Q: Which surface of the target, peptidase M15 from Actinomycetes, does this nanobody cover?

The target: MAGDQFLNATLEVKRKFIRRKAGEMGLTVTSEYRNDPNSFHGKNRAIDVAGAPAAMARFFRAFEPLAREKKGVRELFYDPVGAWDNFQRIPPVGGHSDHVHIAFDPPPTSS

The starting nanobody: EVQLVESGGGLVQAGGSLRLSCVASGINISEEQLAWYRQPPGNERDWVATIDTGWISYADSVKGRFTVSRDNAKNTLYLQMNSLEPEDTATYYCWDVYTDIWGQGTLVTVSS

Backbone model:
Amino acid sequence: MAGDQFLNATLEVKRKFIRRKAGEMGLTVTSEYRNDPNSFHGKNRAIDVAGAPAAMARFFRAFEPLAREKKGVRELFYDPVGAWDNFQRIPPVGGHSDHVHIAFDPPPTSS
Amino acid sequence: EVQLVESGGGLVQAGGSLRLSCVASGINISEEQLAWYRQPPGNERDWVATIDTGWISYADSVKGRFTVSRDNAKNTLYLQMNSLEPEDTATYYCWDVYTDIWGQGTLVTVSS
Repeated sequence: MAGDQFLNATLEVKRKFIRRKAGEMGLTVTSEYRNDPNSFHGKNRAIDVAGAPAAMARFFRAFEPLAREKKGVRELFYDPVGAWDNFQRIPPVGGHSDHVHIAFDPPPTSS
Repeated sequence: EVQLVESGGGLVQAGGSLRLSCVASGINISEEQLAWYRQPPGNERDWVATIDTGWISYADSVKGRFTVSRDNAKNTLYLQMNSLEPEDTATYYCWDVYTDIWGQGTLVTVSS
């Protein structure tokens, strides 16, 4: 999915694409919704995936352009490989050595 | 052919220090994202530290005690381990993220 296609997709389409990419890489979705209204998981805007380190690294790299280029990935965390928050590369945030966390935005409200 | 070969493991008393080496061939480590992992006896591999262009990061359990570095002229990654504890006993592996190549590992045993 091209960057602009992801950016403009509905949250449901974004979740489906993320789940599909995870499955293609042999990763298991380990979390989506949590009863935590102050988190992106509580807003159903985050997915955690887990599997082999190489597969998690590939997943992180695949979504990295969408975080870097402001194309709808708000957070992308995997401690062994890196972290992106609010479209900025940041130091790894901790607590993400055994999974990749990806949080995503709804489509923009104006064209 | 990409290869990573770890060395420097051994038996050390608690409180001691060791330096592990990971010699790379077939890649230029100055351009790679490289990590140290460890596998305690009977457990899964755990992330220890990563060195990338511009960033070095450590697992909480080793922060302040372990230091990653590289010597580009020798194409070698290092892990300096200080203040070793029995819980640091493990086989230590280096991993090149881009190529998904692991070394064979080097055993560190920390005695109390």

A: It covers a helical patch with Pro53, Ala54 and Arg61, a stretch from Asp79 to Val81, and a loop from Arg89 to Pro92. Both chains are numbered sequentially, without an antibody numbering scheme. The structures are computed rather than measured, so every effect on binding is a prediction.

Q: The first mutant is Q33I, in the binder's CDR1. Gln33 hydrogen-bonds to the target's Arg61 and to the backbone of Val81, and rests against that valine. What happens?

A: The mutation is predicted to be harmful, and the complex cannot be modelled reliably. Isoleucine cannot make those side-chain hydrogen bonds, and its branch near the backbone may fit poorly.

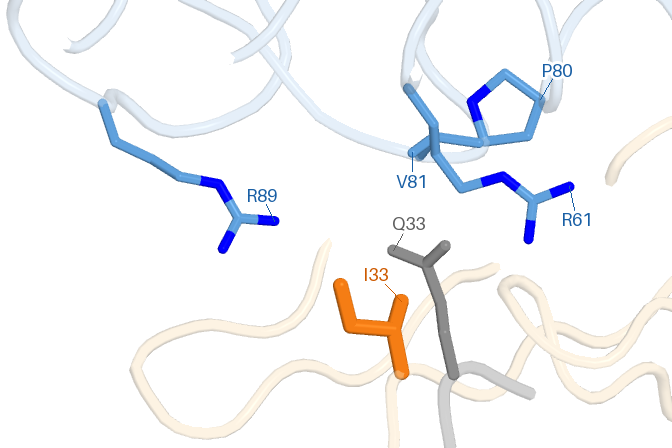
Q33I near Arg61 and Val81, with the old side chain gray, the new one orange and target residues blue. Each close-up shows one of several predicted models, with close polar atoms joined by dashes; a bond that most other predictions lack is treated as absent in the text.

Q: What about T50L in CDR2? Thr50 lies against the target's Pro80 and hydrogen-bonds to its backbone.

A: This is predicted to be very harmful, leaving no dependable binding position. Leucine lacks the hydroxyl and is probably too bulky here.

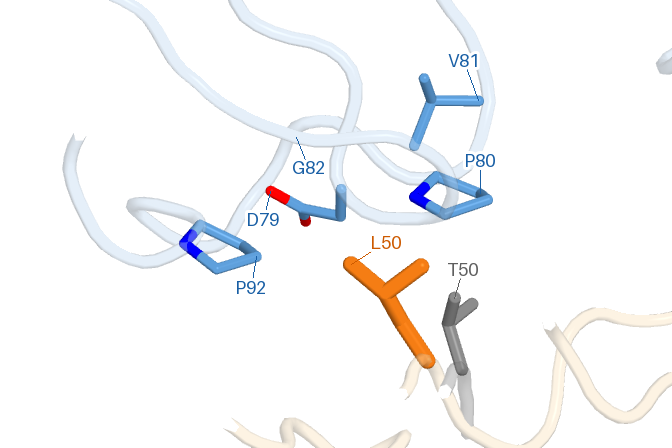
T50L beside the target's Asp79, Pro80 and Val81.

Q: In CDR3, Tyr98 leans on the target's Arg61. How does Y98F fare?

A: It is predicted to be harmless, with no real gain. Phenylalanine keeps the contact, which suggests the tyrosine's hydroxyl adds little.

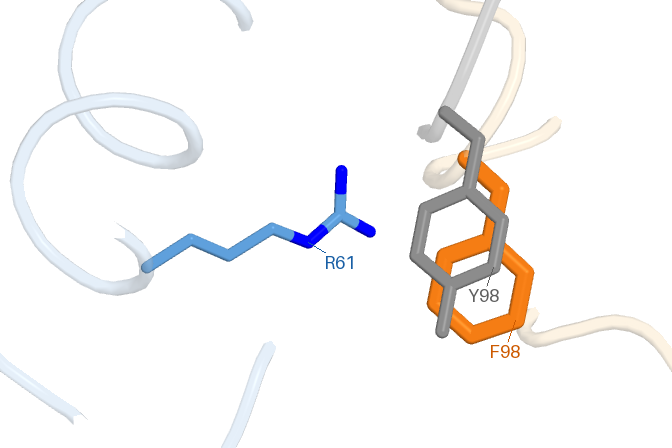
Y98F next to the target's Arg61.

Q: Suppose Q33V and W55E come together. Gln33 bonds to Arg61 and Val81, while Trp55 in CDR2 covers the target's Arg89, Ile90 and Pro91.

A: The pair is predicted to be severely harmful, and no trustworthy arrangement emerges. Losing the broad ring or adding a branched valine could be responsible; this mutant cannot separate them.

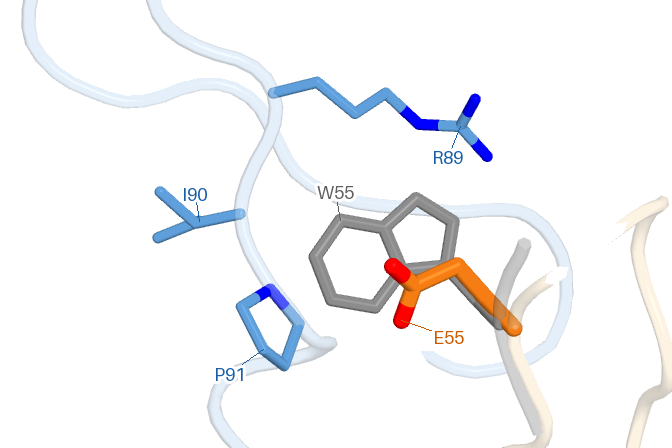
W55E, laid onto the earlier design's pose, with the target's Arg89, Ile90 and Pro91.

Q: Ser57 in CDR2 touches the target's Pro92. What does S57P do?

A: The prediction is neutral. Proline meets Pro92 too, so a compact side chain seems sufficient. The starting design remains the running best.

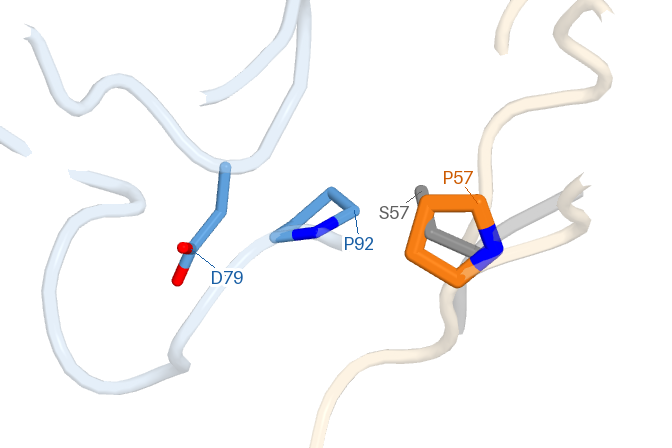
S57P with the target's Asp79 and Pro92.

Q: And T50S, at the threonine that bonds to the backbone of Pro80?

A: That is predicted to be helpful, and it becomes the running best. Serine keeps both the hydrogen bond and the packing. The contacts don't explain the gain, though dropping a methyl group may ease a tight fit.

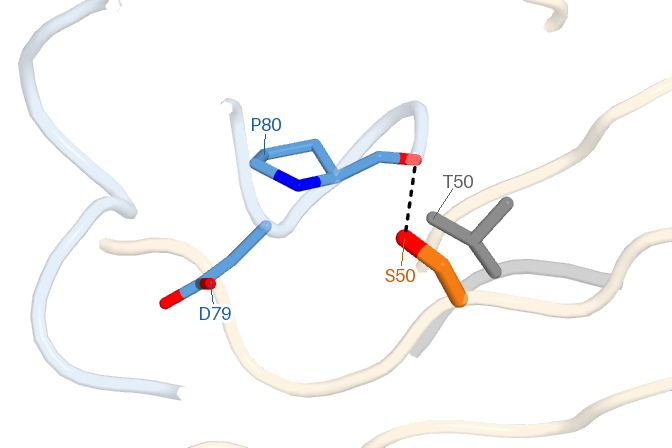
T50S beside the target's Asp79 and Pro80.

Q: With Ser50 in place, how does S57R affect the serine's spot against Pro92?

A: Here the mutation is predicted to be harmful. Arginine retains that contact and hydrogen-bonds to the backbone of Val81, but it brings a positive charge close to the target's Arg89. Repulsion probably outweighs the new bond.

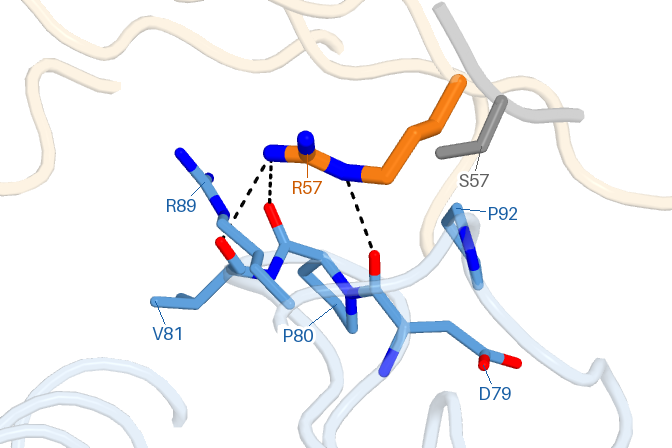
S57R among the target's Val81, Arg89 and Pro92.

Q: In the running best, Gln33 still touches Val81 and bonds to its backbone, but no longer bonds to Arg61. What of Q33M?

A: Methionine is predicted to be harmless, though no better. It sits against Val81 without the hydrogen bond, so that bond appears dispensable. Gln33 stays.

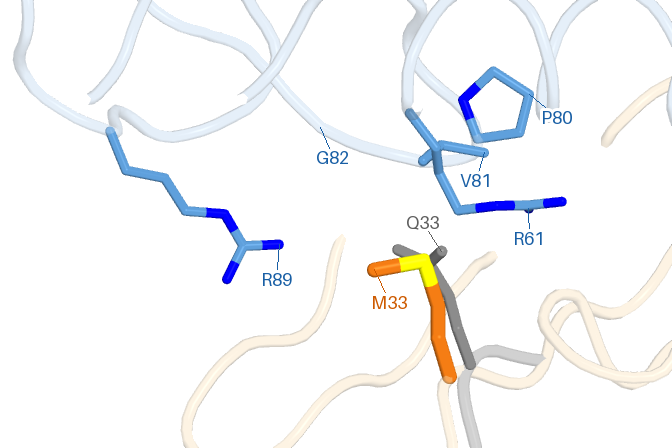
Q33M near the target's Arg61, Pro80 and Val81.

Q: Gly54 in CDR2 has no lasting contact with the target. What comes of G54E?

A: It is predicted to be helpful and joins Ser50 in the running best. Glutamate forms a salt bridge with Arg89, which already pairs with the binder's Asp52. A side chain able to reach that arginine likely adds an attraction glycine cannot offer.

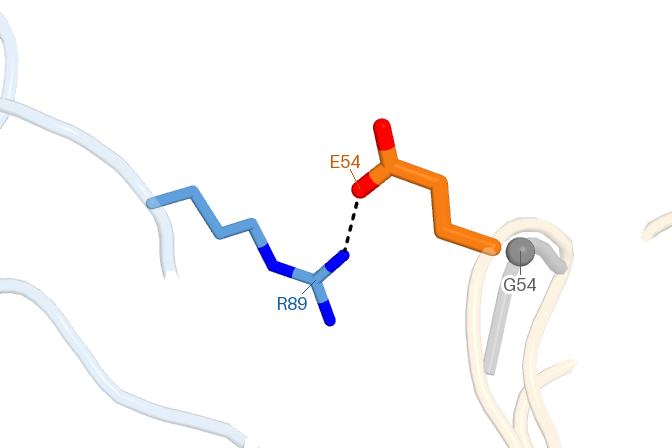
G54E and the target's Arg89.

Q: Then what does E54Q do, taking the charge out of that salt bridge?

A: The swap is predicted to be neutral. Glutamine hydrogen-bonds to Arg89, suggesting that a polar partner is enough, charged or not. The running best keeps Glu54.

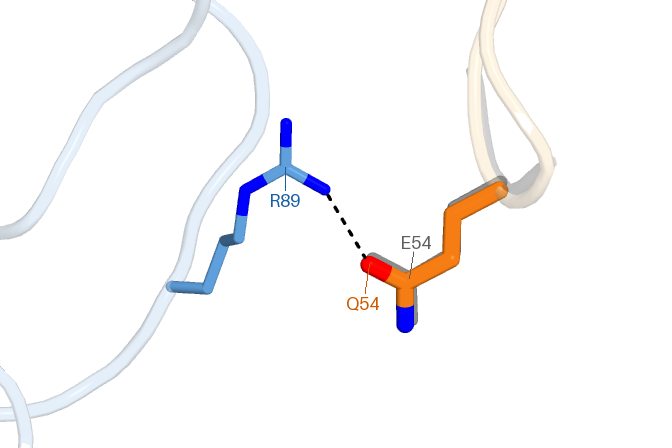
E54Q and the target's Arg89.

Q: Ser50 nestles against Pro80 and bonds to its backbone. How about S50Q?

A: A harmful effect is predicted. Glutamine touches Pro80 and Pro92 but loses the hydrogen bond. It is probably too long to place its polar group where the hydroxyl sits.

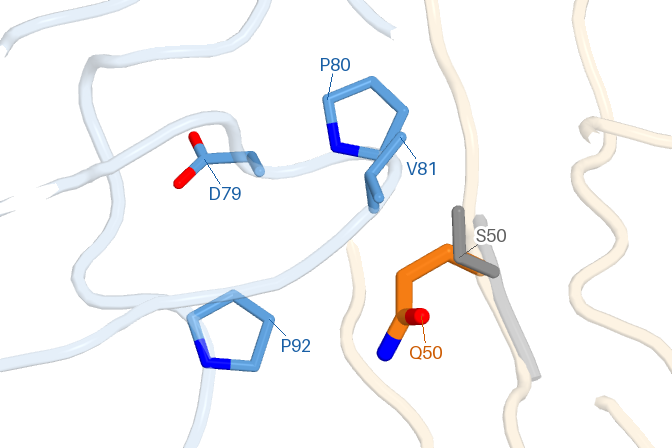
S50Q with the target's Pro80 and Pro92.

Q: What does W55V do to the tryptophan's site across Arg89, Ile90 and Pro91?

A: It is predicted to be highly harmful. Valine makes no sustained contact with the target, so hydrophobic character alone seems insufficient without the ring's reach and area. Losing that ring could also account for the earlier double mutant.

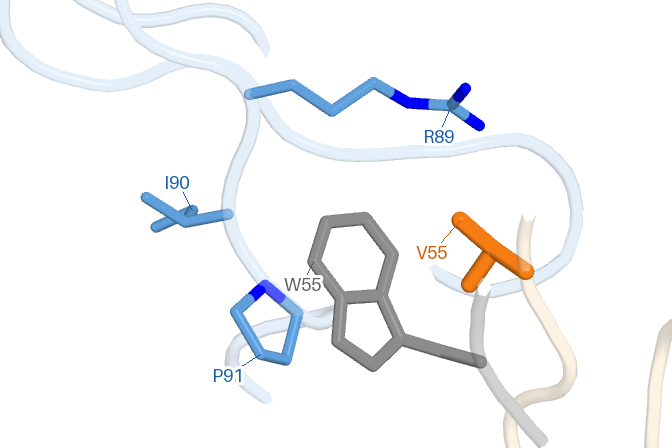
W55V facing the target's Arg89, Ile90 and Pro91.

Q: Consider Q33N, which shortens the glutamine that touches Val81 and bonds to its backbone.

A: Asparagine is predicted to be harmless, without being an improvement. It only grazes Pro80 and Val81, another sign that this design depends little on Gln33's contacts.

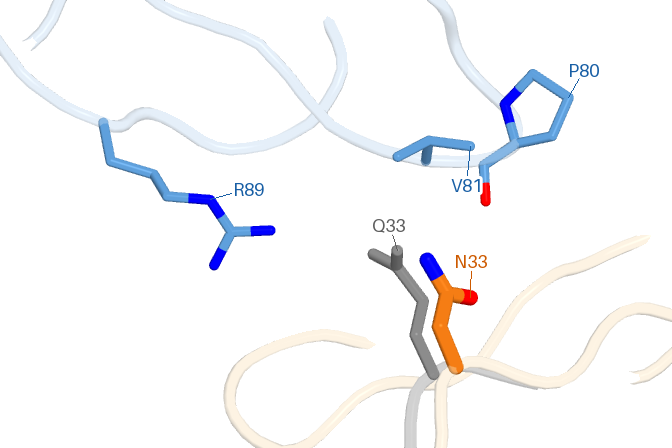
Q33N near the target's Pro80 and Val81.

Q: How do Q33L and Y98D fare together? Gln33 has its contacts with Val81, and Tyr98 by now only brushes Arg61.

A: The combination is predicted to be helpful, and both mutations enter the running best. Leu33 rests on Val81, while Asp98 forms a salt bridge with Arg61. The charge pairing is a plausible source of the gain, but this mutant alone cannot assign the credit.

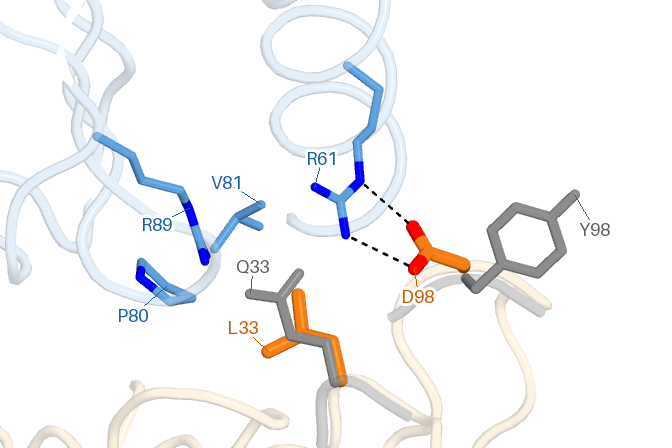
Q33L and Y98D with the target's Arg61, Pro80 and Val81.

Q: On that background, what happens when S50L replaces the serine bonded to Pro80?

A: Leucine is again predicted to be very harmful, with no reliable placement of the binder. As with glutamine, the likely trouble is extra bulk and a missing hydroxyl.

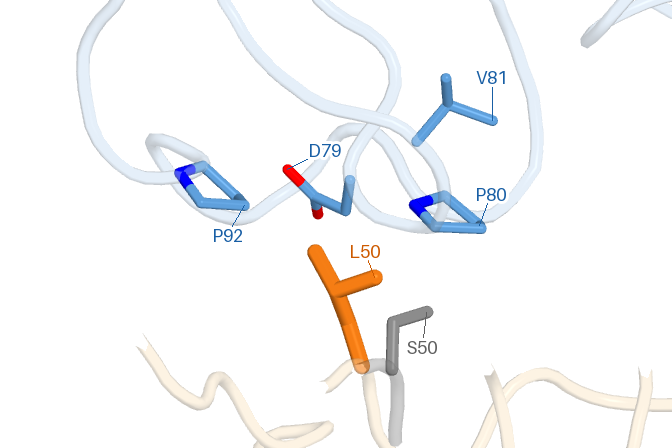
S50L beside the target's Asp79, Pro80 and Val81.

Q: And D98T, at the aspartate paired with Arg61?

A: The mutation is predicted to be harmful. Threonine scarcely reaches Arg61 and the salt bridge is gone. Since Leu33 is unchanged, this supports a contribution from Asp98 itself.

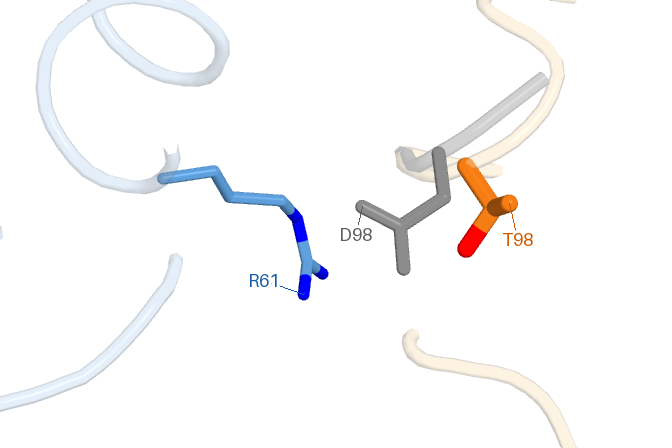
D98T next to the target's Arg61.

Q: Which design comes out best overall?

A: The one carrying Q33L, T50S, G54E and Y98D. It is predicted to bind far better than the start, and its interface is modelled with confidence.

Its sequence: EVQLVESGGGLVQAGGSLRLSCVASGINISEELLAWYRQPPGNERDWVASIDTEWISYADSVKGRFTVSRDNAKNTLYLQMNSLEPEDTATYYCWDVDTDIWGQGTLVTVSS

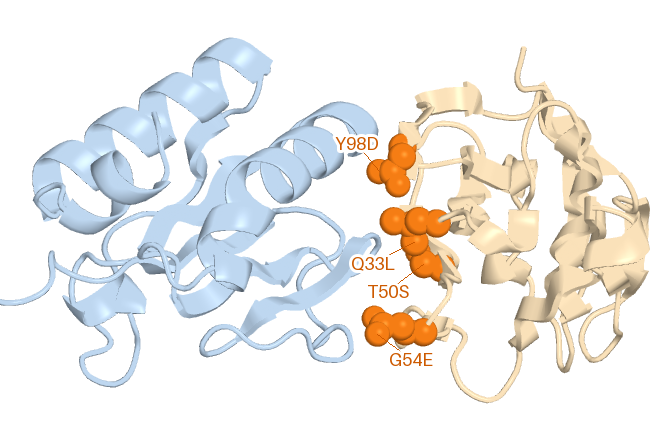
The whole final complex, with the target pale blue, the binder pale orange and side chains that differ from the start as orange spheres.

Q: So what does this target want from a binder?

A: The predictions favor a broad aromatic ring at binder position 55, covering the target's Arg89 to Pro91, and a small hydroxyl-bearing residue at 50, preferably serine, bonded to the backbone of Pro80. They also favor partners for the target's arginines: aspartate at 98 for Arg61, and glutamate or glutamine at 54 for Arg89, alongside Asp52.

The binder's Trp47 lies against Asp79, Pro80 and Ser97, while Tyr37, Trp95, Asp100 and Trp102 cover the patch at Pro53 and Ala54. None of these is mutated, so their importance is untested.

Position 57 accepts serine or proline. Position 33 accommodates glutamine, methionine, asparagine or leucine near Val81, though isoleucine and valine, both branched near the backbone and tried only in the starting design, call for caution. Above all, the predictions argue against bulk at 50, a small side chain at 55, an uncharged residue in place of Asp98, and positive charge near Arg89.